The target is Hydroxylase, from Mycobacterium.

Target sequence: MTAPKSPAPPAATSEQLTDSVSSGVSADHPGVNELFALLAYGEVAAFYRLTDEARMAPNLRGRINMASMAAAEMNHYEVLRDSLERRGVDVVPAMTKYASALENYHRG

Starting binder sequence: MSARRRRKRRELERLIRDAQREVEDRLRSRDADDPEIYEILELIRKMLAGIAELARDADDPEELRELRRMAAELIRARDELWRFRRARRQ

Predicted structure:
Amino acid sequence: MTAPKSPAPPAATSEQLTDSVSSGVSADHPGVNELFALLAYGEVAAFYRLTDEARMAPNLRGRINMASMAAAEMNHYEVLRDSLERRGVDVVPAMTKYASALENYHRG
Amino acid sequence: MSARRRRKRRELERLIRDAQREVEDRLRSRDADDPEIYEILELIRKMLAGIAELARDADDPEELRELRRMAAELIRARDELWRFRRARRQ
Repeated sequence: MTAPKSPAPPAATSEQLTDSVSSGVSADHPGVNELFALLAYGEVAAFYRLTDEARMAPNLRGRINMASMAAAEMNHYEVLRDSLERRGVDVVPAMTKYASALENYHRG
Repeated sequence: MSARRRRKRRELERLIRDAQREVEDRLRSRDADDPEIYEILELIRKMLAGIAELARDADDPEELRELRRMAAELIRARDELWRFRRARRQ
């Protein structure tokens, strides 16, 4: 599993620049920010779960394996954080809203 | 939105259903130490990355809502596997 290398830069064409048809439809930070925050929360949650498993591993090899998986989750989080920061969004407040919603969904 | 994006989204929906089925099978089998659980977790991670790729270019609110729903389902399935595995390792 590698970090996504897919460059999804806004096209260098003028098509992205013409989505000012309606100010309410601007794509600056709508649901993309919310989705990235949800995904970022998921990566951090995965990290904590794997570190808990690493702490309880019965031997050093198991501990290292879980830590390695946890590091991969943080790498994915960093990609999402960087994407949000490029859009002017502080990832931590954004994730906090989704962490609360996800906990309620899981308990439902 | 291009046909390429539509095909990728349909593929993700199919993979999500398969992953949910695999999660249910593993929970039913009660084998928390099965190494295939980590393969399912890795598959879920790849699908979440694919959702992020689609979201990066999306500007349609309905598409973003669907991507968010797919991501939440995958995160829920992943968390159920982790909870199941932790209960067995006590």

All structures and binding outcomes described here were predicted by computer rather than measured.

## Trial 1: K46L and R56A

With K46L and R56A in place, the binder matched the starting design in predicted binding. Position 46 had no stable target contact in either form. Alanine at 56 kept little of arginine's contact with target F36, but binder A55 shifted onto that ring, perhaps compensating. The starting design remained the current lead.

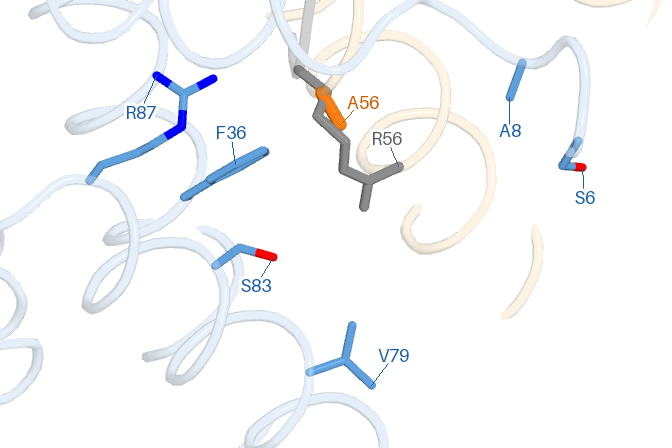
R56A beside target F36 and R87, with the old side chain gray, the new one orange and target residues blue. These views use one predicted model apiece and draw its polar contacts as dashes; only those that persist from model to model count as bonds in the text.

## Trial 2: K46Y

The next change was K46Y, and predicted binding stayed about level. Like lysine, tyrosine found no lasting partner on the target, suggesting that this helix 2 position contributed little. The change was dropped.

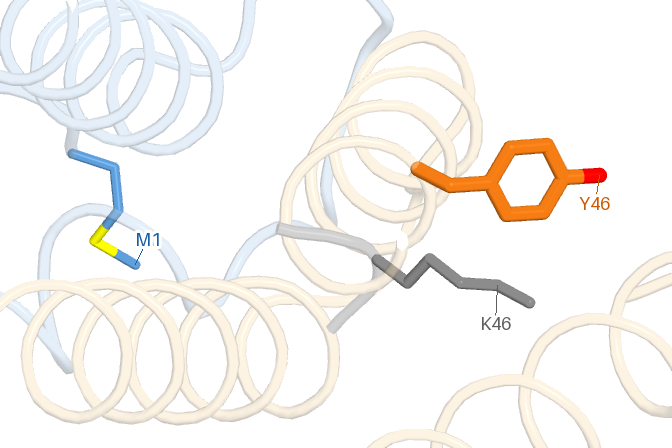
K46Y, shown with target M1.

## Trial 3: E42R and R86E

Carrying E42R and R86E, the binder improved in modelled binding and became the current lead. On helix 2, R42 reached target M69, where glutamate had made no regular contact. On helix 3, reversing the charge at 86 exchanged a salt bridge to target D52 for one to target R49. Either change, or both, could have supplied the gain.

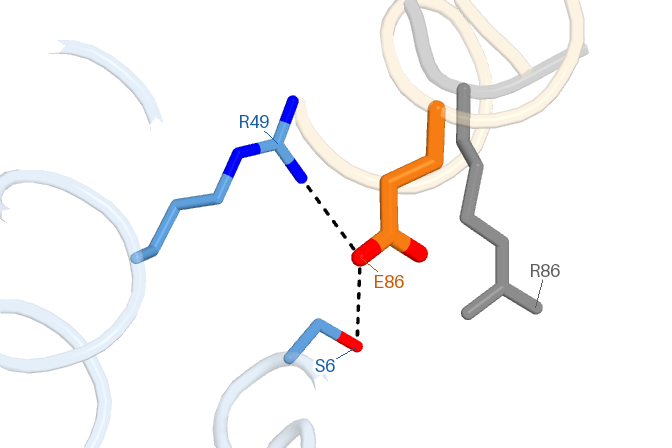
R86E near target R49, with the old binder laid onto the new pose.

## Trial 4: W82L

As a variant of the current lead, W82L was predicted to be a stronger binder, and it was kept. Tryptophan on helix 3 had rested against target A46 and R49, while leucine retained only the latter. The binder resettled, bringing its L41, R45 and R78 against target M69, A72 and A46, respectively. The smaller side chain may have let both helices seat better.

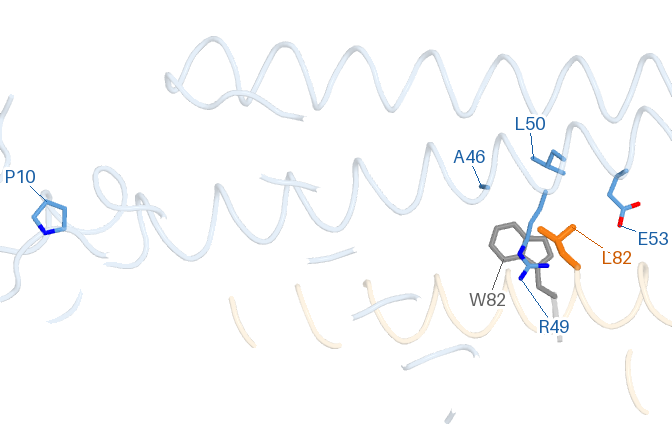
W82L among target A46, R49, L50 and E53.

## Trial 5: L41F and D60Q

With L41F and D60Q in place, the binder fell far below the current lead in computed binding. F41 preserved the helix 2 contact with target M69 and added target L50, while loop position 60 stayed out of the interface. These contacts did not explain the decline, and both changes were discarded.

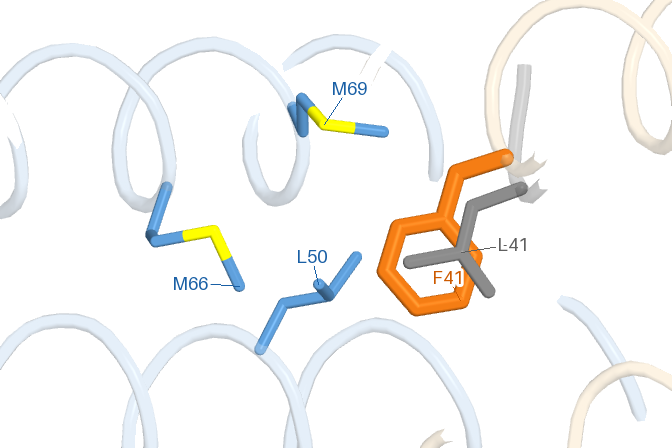
L41F beside target L50, M66 and M69.

## Trial 6: I51W and R56M

The changes I51W and R56M brought a large decline in predicted binding and were rejected. On helix 2, I51 had only grazed target L35, and R56 had lain against target F36. The variant could not be placed reliably. Since alanine had been tolerated at 56, tryptophan's bulk was a plausible cause, though it was not tested alone.

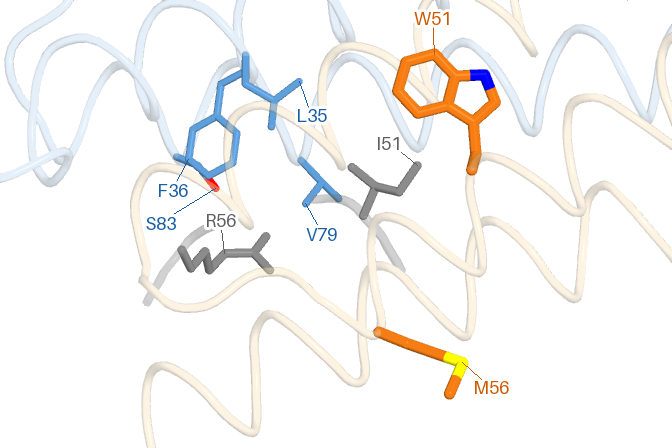
I51W and R56M near target L35 and F36, with the variant laid onto the earlier pose.

## Trial 7: R45F

Carrying R45F, the binder was severely impaired in predicted binding. This helix 2 arginine had lain along target A72, E73 and H76, forming a salt bridge with E73. Phenylalanine offers neither charge nor flexible reach, which may explain why no dependable binding arrangement emerged. R45 was retained.

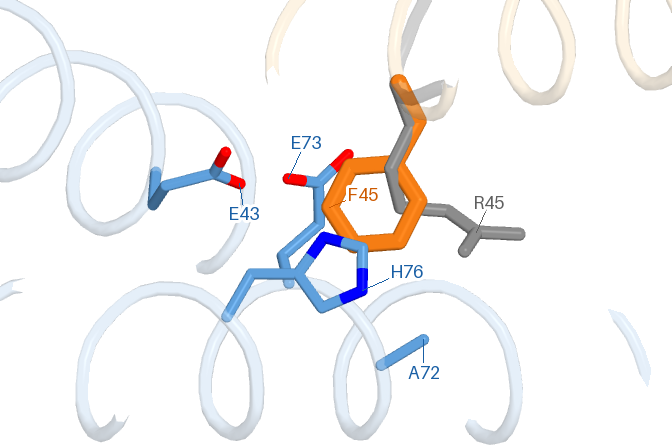
R45F with target E43, A72, E73 and H76.

## Trial 8: R45N

The R45N variant was modelled as a weaker binder than the current lead and was set aside. Asparagine hydrogen-bonded to target E73 but gave up arginine's salt bridge and broader packing. Together, the two replacements suggested that polarity helped here, with length and positive charge helping further.

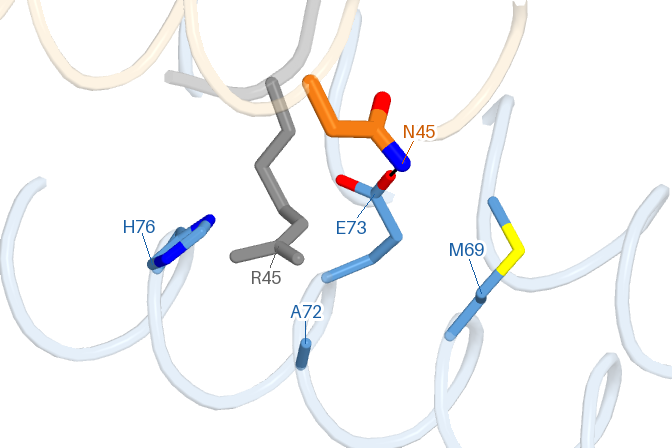
R45N with target M69, A72, E73 and H76.

## Trial 9: A49R and R68Y

With A49R and R68Y in place, the binder outperformed the current lead in predicted binding and replaced it. At binder position 49, arginine turned a glancing contact with target H76 into a fuller one. On helix 3, Y68 surrendered arginine's salt bridge to target E34 but kept a hydrogen bond to target Y98 and nestled against target V21, P30, L35 and L38. An aromatic ring plausibly suited that nonpolar patch, although neither change was isolated.

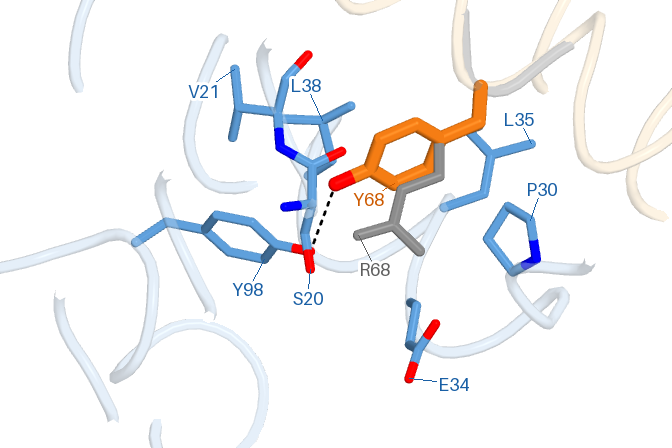
R68Y among target V21, P30, L35, L38 and Y98, with the old binder laid onto the new pose.

## Trial 10: Y68F and R83Q

The changes Y68F and R83Q left computed binding about the same and were not kept. Lacking the hydroxyl, F68 lost the hydrogen bond but still touched target L35, L38 and Y98. On helix 3, Q83 removed a positive charge beside target R49 and hydrogen-bonded to the backbone of target H106. Both effects may have been small, or they may have cancelled.

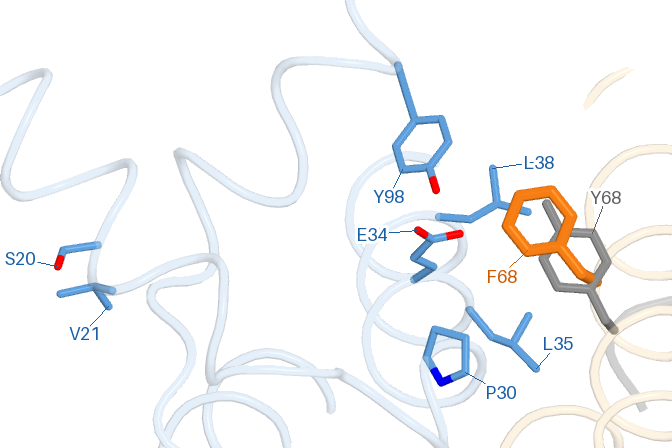
Y68F beside target L35, L38 and Y98.

## Trial 11: Y38L and D79E

Carrying Y38L and D79E, the binder was greatly impaired in modelled binding, so the current lead stood. Its Y38, on helix 2, had covered target N65 and M66, while its D79, on helix 3, had formed a salt bridge with target R49. The variant's placement was too uncertain to read new contacts. Losing the ring or lengthening the acid could each have spoiled the fit.

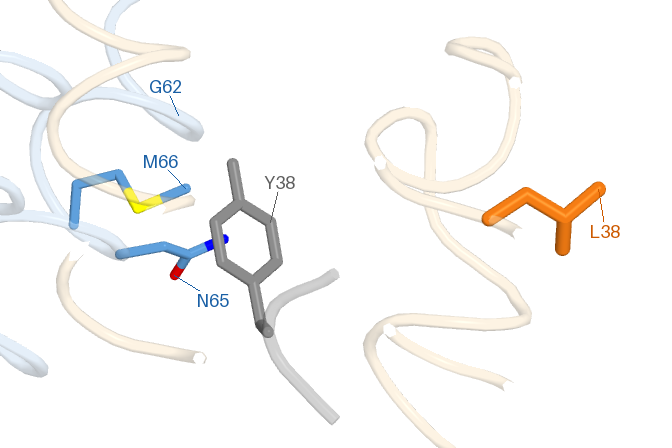
Y38L near target G62, N65 and M66, with the variant laid onto the earlier pose.

## Trial 12: P61V and L82M

The variant with P61V and L82M was predicted to be a much weaker binder and was discarded. At the start of helix 3, valine loosened proline's contact with target H29. M82 kept leucine's contacts with target R49 and E53 but lost target L50, and binder R45 replaced R78 in a salt bridge to target E73. Poorer seating at either end of the helix may have been responsible.

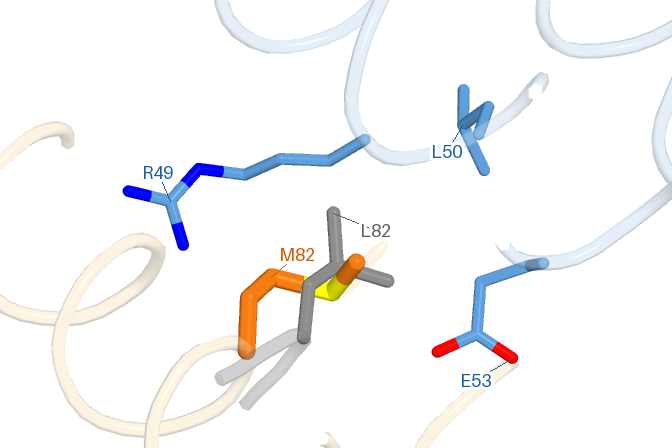
L82M beside target R49, L50 and E53.

## Trial 13: Y38Q and E62Q

With Y38Q and E62Q in place, the binder fell far short of the current lead in predicted binding, and neither was kept. No trustworthy complex emerged. Binder E62 had lacked a stable target partner, whereas Y38 had met target N65 and M66. A second large loss on replacing Y38 pointed toward its ring, though both trials included another change.

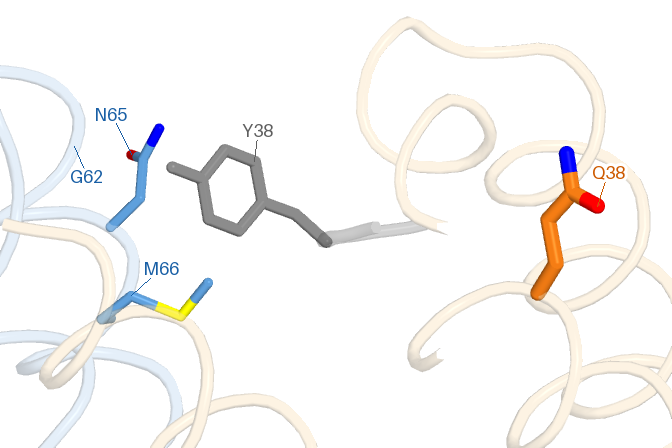
Y38Q near target G62, N65 and M66, with the variant laid onto the earlier pose.

## Trial 14: A52S

The change A52S improved predicted binding, and the variant became the current lead. On helix 2, alanine had only brushed target F36, L39 and L80. Serine formed a hydrogen bond to target H76, so the gain probably came from adding a polar partner with little extra bulk.

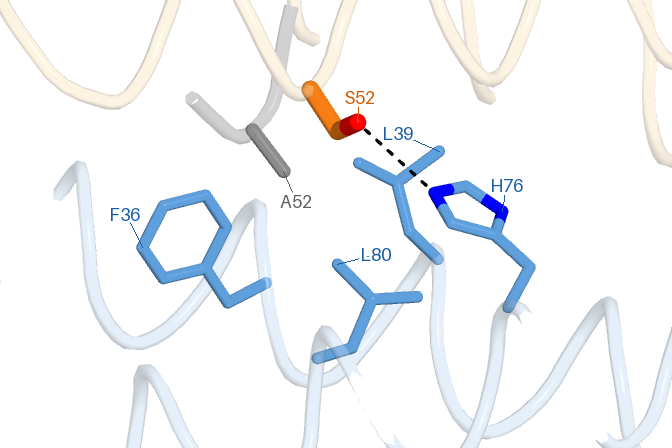
A52S among target F36, L39, H76 and L80.

## Trial 15: E11R

Carrying E11R, the binder was essentially unchanged in computed binding. Neither residue at this helix 1 position engaged the target consistently, which probably explained why reversing the charge mattered so little. E11 stayed.

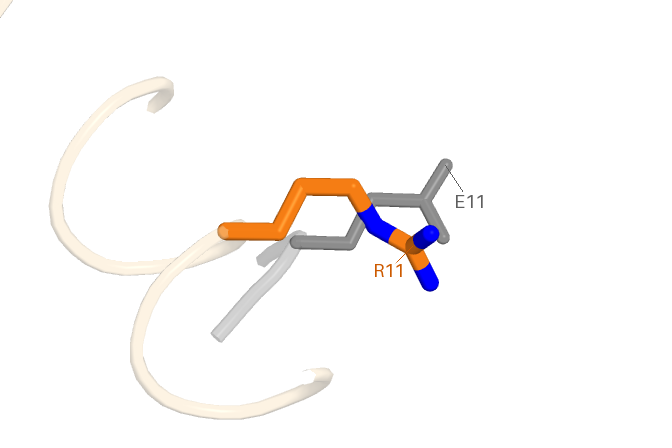
E11R, with no target residue close enough to be drawn.

## Trial 16: R65N

The R65N variant was predicted to bind about as well as the current lead and was not adopted. The binder's placement shifted, but neither side chain at this helix 3 position held a lasting target contact.

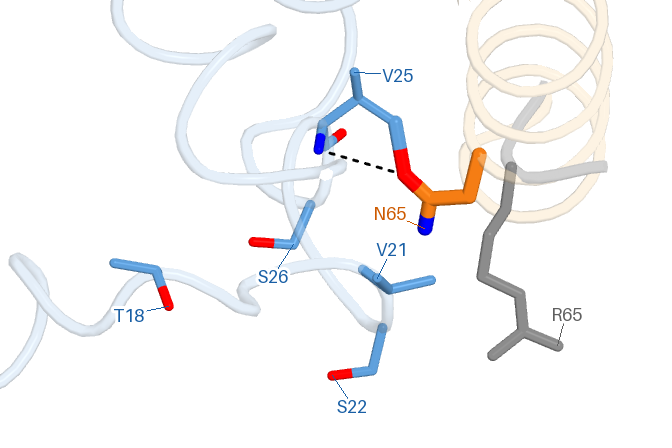
R65N with target V21, S22 and V25.

## Trial 17: I51V and R83E

With I51V and R83E in place, the binder underperformed the current lead in modelled binding, and both were dropped. Position 51 had no stable target contact before or after. Glutamate at 83 removed a like-charge pairing with target R49 but hardly reached that residue and formed no salt bridge. The binder also shifted, losing contacts with target L39 and G42 and its hydrogen bond to target Y98, which may have outweighed any electrostatic relief.

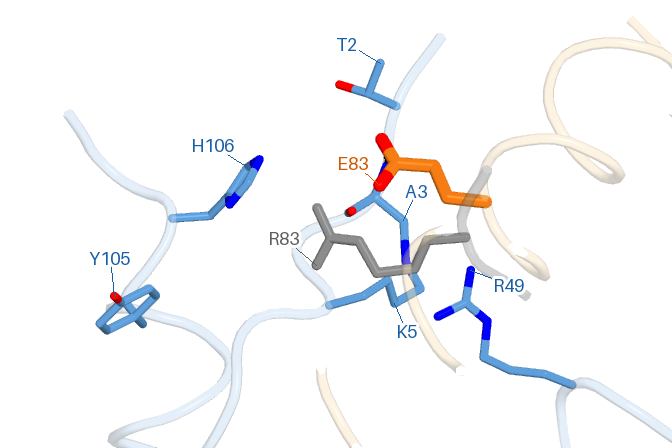
R83E with target R49, Y105 and H106.

## What the predictions favored

The best design came from trial 14 and carried E42R, A49R, A52S, R68Y, W82L and R86E. It was predicted to bind far better than the start, with a confidently modelled interface.

Final binder sequence: MSARRRRKRRELERLIRDAQREVEDRLRSRDADDPEIYEILRLIRKMLRGISELARDADDPEELRELYRMAAELIRARDELLRFREARRQ

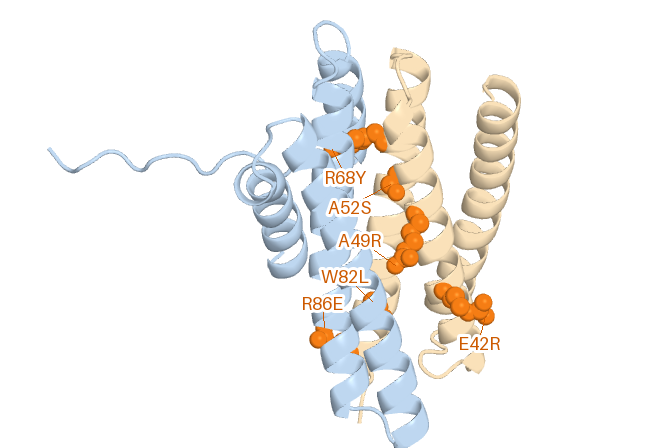
The final complex, with the target pale blue, the binder pale orange and side chains that differ from the start as orange spheres.

Binder helices 2 and 3 carried the interface. On helix 2, the predictions favored a long, positive arginine at 45 beside target A72 and E73, and a small hydrogen-bonding serine at 52 facing target H76. Paired changes gave less direct support to tyrosine at 38, against target N65 and M66, and arginine at 49, against target H76.

On helix 3, they favored leucine over tryptophan at 82 and, less certainly, an aromatic ring at 68 against target L35 and L38. Nonpolar binder residues L48, A55, L64, L67, A71 and I75 covered the target patch formed by V32, L35, F36, L38 and L39. Complementary charges completed the interface: binder D79 and E86 paired with target R49, binder R78 with target E73, and binder R85 and R89 with target E53.

The predictions argued against phenylalanine or asparagine at 45. With the caution due to paired changes, they also disfavored losing the ring at 38, adding bulk at 41 or 51, and placing methionine at 82. Changes at binder positions 11, 46 and 65, which lacked stable target contacts when tested, offered no predicted gain.